# Designing a minibinder for an AIG2-like domain

How does a small protein grip a surface that is greasy in the middle and charged at the edges? That is the problem at this site on a gamma-glutamylcyclotransferase AIG2-like domain-containing protein from Pseudomonadota, where an alanine-rich helix and neighbouring strands present hydrophobic side chains bordered by arginines. Every structure and binding outcome here is computed, and none is measured.

Target: MGLFVYGTLLDPDVLARRSGQPAPLRRLRWARLRGWRRVAMRGGRWPTLVRQRGGWVDGALIALPAAAFGRIAAYEGPAYRLTRVVAAADGRDTAALTWIAPAAARRAWKG

Starting 77-residue binder: MEIDIENLSEEDKEELFKELLKESRKNPEFTDGALYNVFMVLAFGDDPDESEEEEKAKEEYYKKLKKKVEKKLDKEE

Backbone model:
Amino acid sequence: MGLFVYGTLLDPDVLARRSGQPAPLRRLRWARLRGWRRVAMRGGRWPTLVRQRGGWVDGALIALPAAAFGRIAAYEGPAYRLTRVVAAADGRDTAALTWIAPAAARRAWKG
Amino acid sequence: MEIDIENLSEEDKEELFKELLKESRKNPEFTDGALYNVFMVLAFGDDPDESEEEEKAKEEYYKKLKKKVEKKLDKEE
């Protein structure tokens, strides 16, 4: 199961540094997350996702070893939670994981 | 360890947790709360319709697993 990246981890230098994986560009596949929309967290600098019927998010999938998830969790910080999603890549749907900041996004949207 | 989320045996779950626990011990920013989240999602997935009973069972499983793996890891060190 791969990680869906849609924010700062799309930068290959950031991804390599924060995952501990060299040359991650060869491992990225373009993907789309249906039923979600990208939004800015409160403060406007960090993206997250909210569920939205008919929405979509363009991003990428990457396969990572377990230790990389721990390194990225440290980078994402306490507002972000690893969350299971379904991503479309290569013409098919597949189970994937992504980092979402649910509480902060919900407060920003309701305000 | 490579991630094979669909068919993890109990031995695979223990090895997965041991790998993540080693990372958590090296990096204080990978907190106990994040360790729980990452492990449980990798091992069992994330189900937004999960009942309170299911959540409790996962927490009890996690407590037992953590104690077992910590004991094993401390013996190796």

Each step mutates the best binder so far, the template, and is compared with it.

## Step 1

The binder's loop residues Asn27 and Asp46 graze the target, the former at Ala74, the latter at Thr83 and Arg84. What is the expected affinity change for Asn27 to Lys with Asp46 to Trp?

A decrease, so the template stays. No reliable pose emerges. Adding positive charge and removing negative charge may both sit badly near arginines.

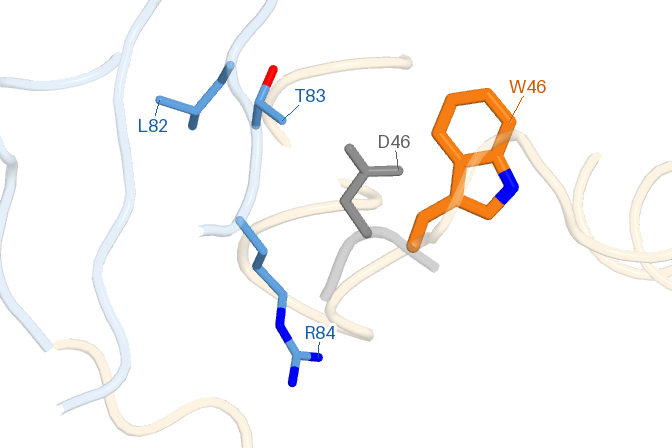
Asp46 to Trp beside the target's Leu82, Thr83 and Arg84, with the old side chain gray, the new one orange and target residues blue. Dashes in these pictures mark polar contacts in a single prediction; the text follows the consensus of the predictions, so the two can differ.

## Step 2

The binder's loop residue Phe30 rests on the target's Gly70 and Ala73. Asn37, in helix 2, meets the target's Arg81 and hydrogen-bonds to its Leu82 backbone. With Phe30 to Leu and Asn37 to Ser, would predicted binding strengthen?

No, it weakens greatly, and both are dropped. The pose becomes uncertain, perhaps because serine cannot reach that backbone.

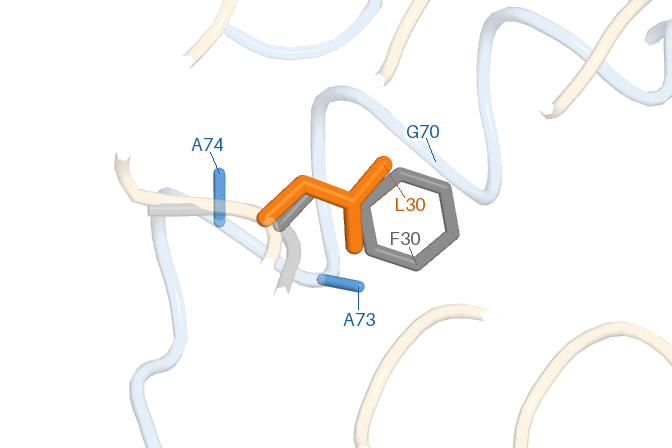
Phe30 to Leu near the target's Gly70, Ala73 and Ala74.

## Step 3

Along helix 2 from Asn37, the binder's Leu42 touches the target's Phe69. Suppose Asn37 to Gln and Leu42 to Ile were present. Would the model give a poorer binder?

No, a better one, which becomes the template. Gln37 keeps the hydrogen bond and lies against the target's Arg81 and Leu82. Ile42 meets the target's Met1, Leu82 and Leu97, while its backbone bonds to Arg84. Broader packing probably helps, though the credit cannot be divided.

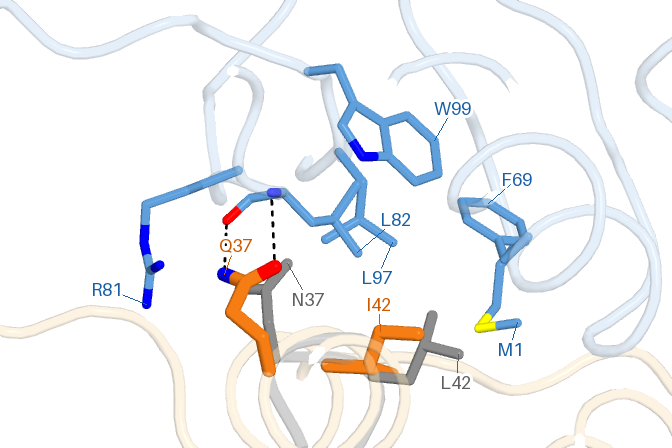
Leu42 to Ile and Asn37 to Gln among the target's Met1, Phe69, Arg81, Leu82, Leu97 and Trp99.

## Step 4

The binder's Asp46 still only brushes the target's Thr83 and Arg84. Would you expect Asp46 to Tyr to destabilise the complex?

Yes, severely, the prediction says, so aspartate stays. Tyr46 finds no lasting contact. An acid near the target's Arg84 may matter more than its light touch suggests.

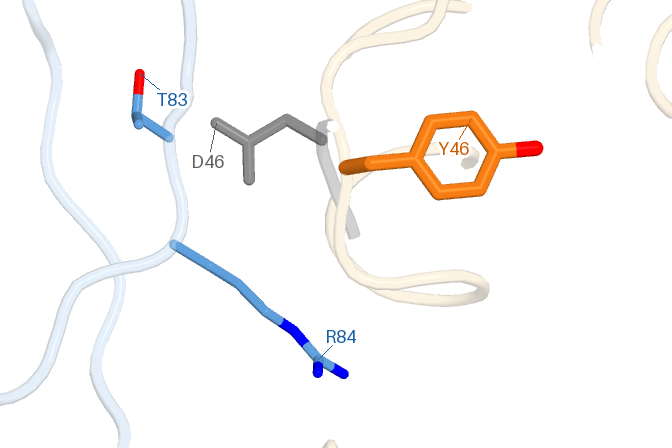
Asp46 to Tyr beside the target's Thr83 and Arg84.

## Step 5

The binder's Phe30 covers the target's Gly70 and Ala73, and Phe44, in helix 2, skims its Arg84. What affinity change is expected from Phe30 to Leu with Phe44 to Val?

None to speak of, and the template stands. Leu30 holds only Gly70, Val44 still skims Arg84, and the binder's Asp46 settles against that arginine. Neither ring seems essential.

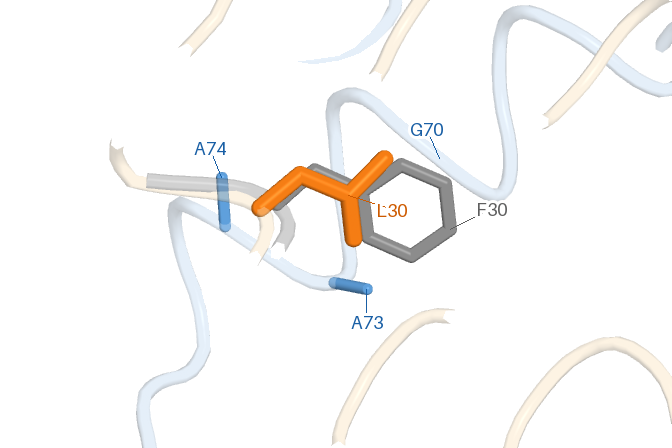
Phe30 to Leu over the target's Gly70, Ala73 and Ala74.

## Step 6

In the binder's opening loop, Asp4 has no steady partner and Glu6 touches the target's Ala95. Ile5 contacts the target's Met1, Ala95, Ala96 and Leu97, with a backbone bond to Arg84. In another loop, Glu29 grazes the target's Ala74. Would Asp4 to Asn, Ile5 to Gln, Glu6 to Leu and Glu29 to Ala strengthen predicted binding?

Yes, and all four enter the template. Gln5 largely lets go, but Leu6 meets the target's Met1 and Ala95, and Ala29 its Ala74. Backbone-to-backbone hydrogen bonds join binder residues 1, 3 and 4 to the target's Ala66, Leu64 and Met1, respectively. The loop apparently finds a better seat, with no single mutation identifiable as the cause.

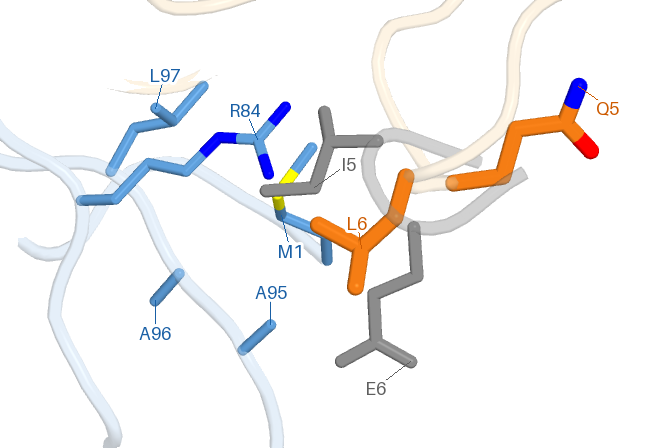
Ile5 to Gln and Glu6 to Leu near the target's Met1, Arg84, Ala95, Ala96 and Leu97.

## Step 7

The binder's Leu16, in helix 1, brushes the target's Ala66, and Asp46 now hydrogen-bonds to the target's Arg84 backbone. Suppose we make Leu16 to Lys and Asp46 to Ser. Is the predicted binder poorer?

Yes, far poorer, with no dependable pose, so neither stays. Losing the acid may hurt again, or lysine may disturb hydrophobic packing.

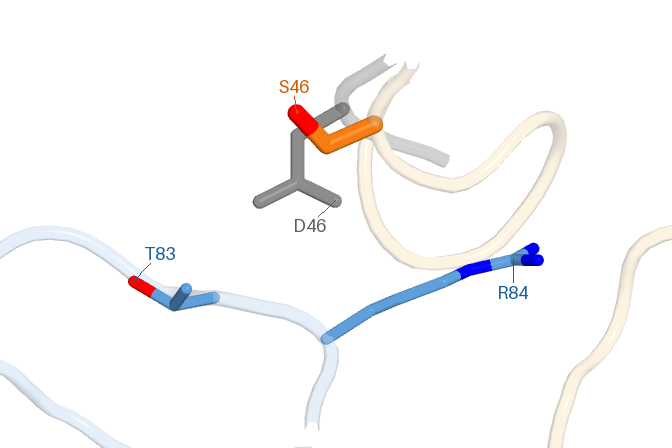
Asp46 to Ser, laid onto the earlier design's pose, beside the target's Thr83 and Arg84.

## Step 8

The binder's Phe30 covers the target's Gly70 and Ala73, while Gln37 holds its Arg81 and Leu82. Would you expect Phe30 to Leu with Gln37 to Ser to destabilise the complex?

Yes, strongly in the model, and both are discarded. Leu30 retains Gly70, but Ser37 loses steady contact. Since step 5 tolerated Leu30, serine is the likelier cause.

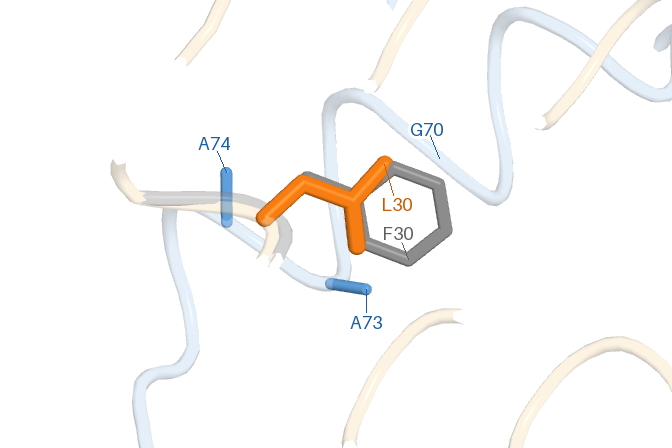
Phe30 to Leu beside the target's Gly70, Ala73 and Ala74.

## Step 9

The binder's Glu19, in helix 1, leans on the target's Ala66. What is the expected affinity change for Glu19 to Asp?

Hardly any, so glutamate remains. The shorter Asp19 scarcely reaches Ala66, but the binder's Leu20 now meets it, perhaps compensating.

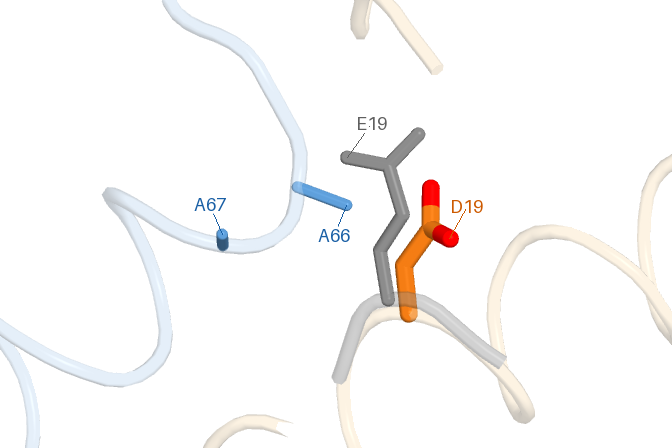
Glu19 to Asp near the target's Ala66 and Ala67.

## Step 10

The binder's Glu2, in the opening loop, forms a salt bridge with the target's Arg27. Leu6 contacts the target's Met1 and Ala95, Gln37 its Arg81 and Leu82, and Ala43, in helix 2, grazes its Arg84. Would Glu2 to His, Leu6 to Pro, Gln37 to Arg and Ala43 to Leu tighten modelled binding?

No, it weakens sharply, and none is kept. Without a trustworthy pose we can only speculate: proline may distort the loop, and Arg37 may repel the target's Arg81.

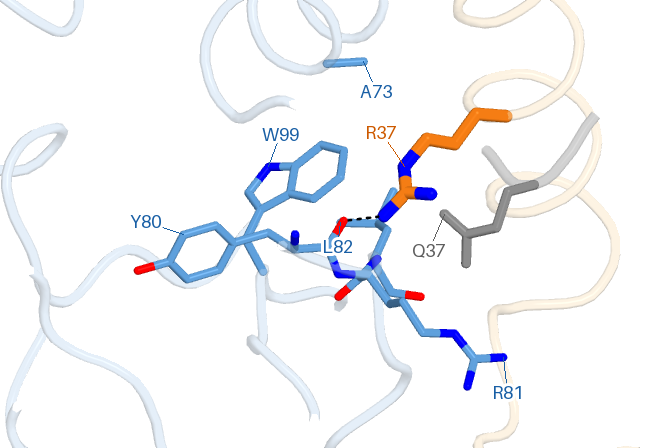
Gln37 to Arg among the target's Ala73, Tyr80, Arg81, Leu82 and Trp99.

## Step 11

The binder's Gln37 bonds to the target's Leu82 backbone. Ile42 lies against the target's Phe69 and Leu82, with a backbone bond to Arg84. Suppose we make Gln37 to Glu and Ile42 to Leu. Is the predicted binder poorer?

Yes, much poorer, with no settled pose, and the template stays. Glutamate matches glutamine's length but lacks its hydrogen-bond donor, which may matter, as may the altered branching at 42.

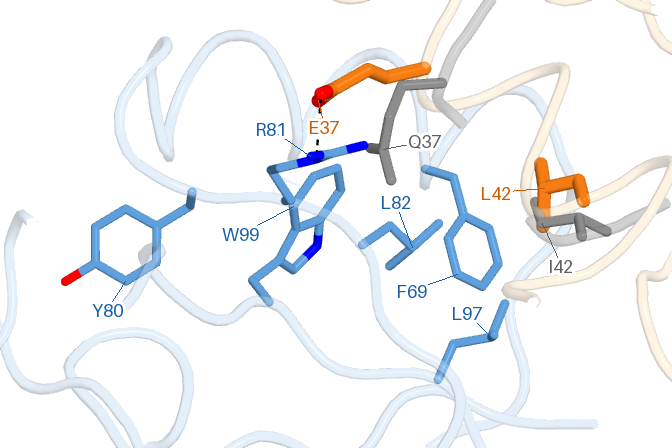
Ile42 to Leu and Gln37 to Glu among the target's Phe69, Tyr80, Arg81, Leu82, Leu97 and Trp99.

## Step 12

The binder's Glu2 pairs with the target's Arg27, and Gln37 adjoins its Arg81 and Leu82. Would you expect Glu2 to Gln with Gln37 to Lys to destabilise the complex?

Yes, a large loss is predicted, and both are rejected. The pose is unresolved. Lysine brings like charge toward Arg81, although the lost salt bridge could also contribute.

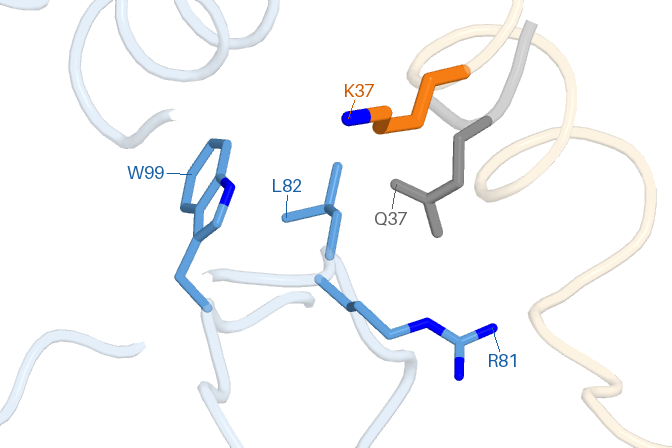
Gln37 to Lys near the target's Arg81, Leu82 and Trp99.

## Step 13

Now take the binder's Glu2 alone, still paired with the target's Arg27. What affinity change is expected for Glu2 to Leu?

An increase, giving a new template. Leu2 nestles against the target's Ala63, Leu64 and Pro65. Covering this nonpolar loop is probably worth more than a salt bridge competing with water. That also shifts suspicion in step 12 toward Lys37.

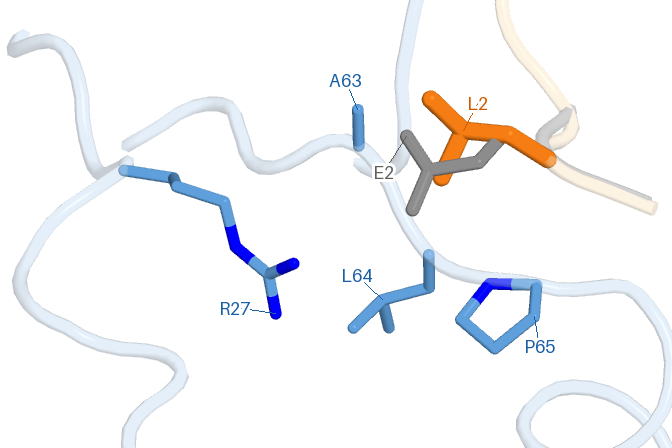
Glu2 to Leu near the target's Arg27, Ala63, Leu64 and Pro65.

## Step 14

The binder's Gln5 grazes the target's Met1, and Gln37 holds its Arg81 and Leu82. Lys22 in helix 1 and Glu59 in helix 3 have no steady target contact. With Gln5 to Ile, Lys22 to Glu, Gln37 to Ser and Glu59 to Asp, would predicted binding strengthen?

No, it falls steeply, and the template holds. Ile5 reaches the target's Ala95, but Glu22, Ser37 and Asp59 hold nothing, and the binder's Asp46 loses its hydrogen bond. Serine's short reach is again a plausible cause.

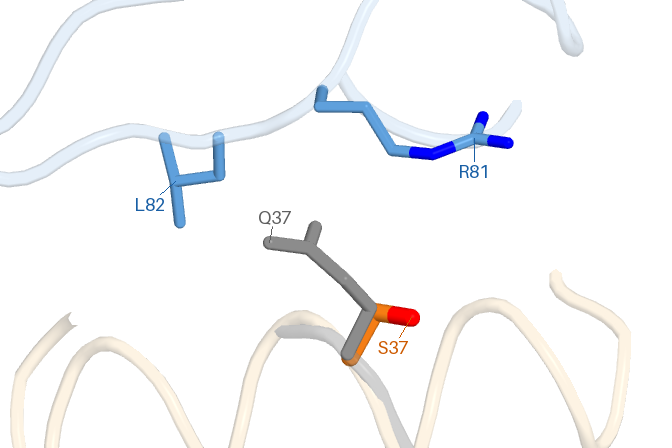
Gln37 to Ser beside the target's Arg81 and Leu82.

## Step 15

The binder's terminal Met1 bonds backbone to backbone with the target's Ala66. Suppose Met1 to Leu were present. Would the model give a poorer binder?

No, one about as good, so methionine stays. Leu1 makes the same bond, which presumably depends little on the side chain.

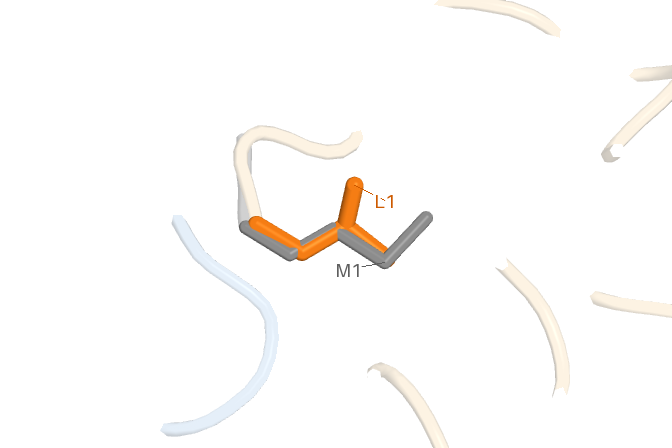
Met1 to Leu, with no target residue close enough to draw.

## Step 16

The binder's Phe30 still covers the target's Gly70 and Ala73, and Phe44 skims its Arg84. On this template, would you expect Phe30 to Leu with Phe44 to Val to destabilise the complex?

No, it is predicted to be stabilised, and both are adopted. Leu30 keeps Gly70 and Val44 stays marginal. The binder's Leu16, Leu20 and Ile42 gain the target's Ala66, Phe69 and Leu97, respectively, while Leu6 leaves Ala95. Smaller side chains may let the helices settle closer. This pair was neutral in step 5, so context seems to matter.

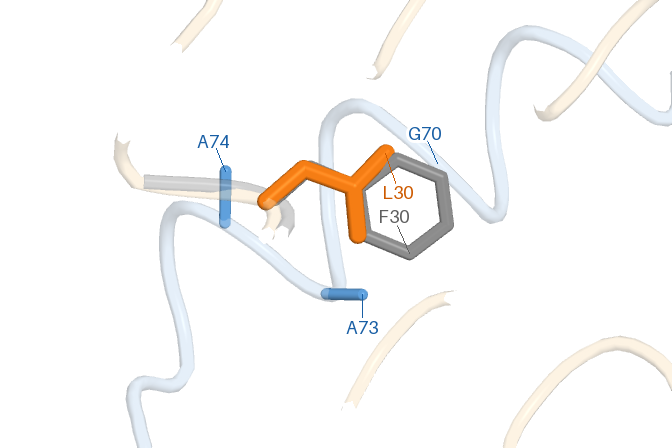
Phe30 to Leu against the target's Gly70, Ala73 and Ala74.

## Step 17

The binder's Glu19 rests on the target's Ala66, and Leu30 on its Gly70. What is the expected affinity change for Glu19 to Ile with Leu30 to Met?

A large decrease, so neither is retained. Ile19 touches the target's Ala66 and Ala67, and Met30 keeps Gly70, but the binder's Leu16 and Leu20 lose the contacts just gained. Helix 1 may be displaced, by either mutation or both.

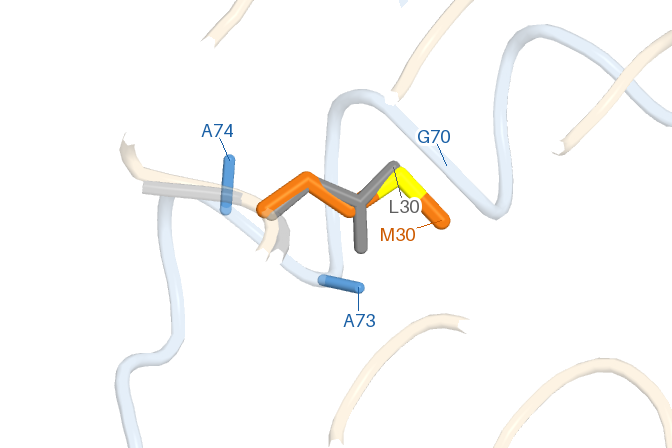
Leu30 to Met near the target's Gly70, Ala73 and Ala74.

## What this target wants

The best design comes from step 16 and carries the mutations of steps 3, 6, 13 and 16. It is predicted to bind far better than the start, with a confidently modelled interface.

Final binder: MLINQLNLSEEDKEELFKELLKESRKNPALTDGALYQVFMVIAVGDDPDESEEEEKAKEEYYKKLKKKVEKKLDKEE

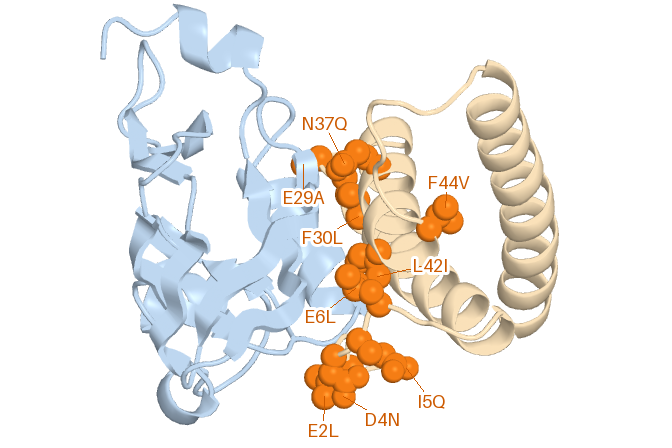
The final complex, with the target pale blue, the binder pale orange and side chains that differ from the start as orange spheres.

The predictions favor an opening loop that bonds through its backbone to the target's Leu64 and Ala66, with leucines at binder positions 2 and 6 covering nonpolar surface. Along the target's helix, they favor designs with Leu16, Leu20, Ala29 and Leu30, while the binder's Glu23 keeps a salt bridge to the target's Arg71.

At the target's strands, they favor a neutral amide at binder position 37 that reaches the Leu82 backbone, as glutamine does, and branched hydrophobic side chains at 38, 41 and 42 around that leucine.

They disfavor serine or a charge at binder position 37, although those were only tried alongside other mutations. They also disfavor replacing the binder's Asp46, however modest its contacts look.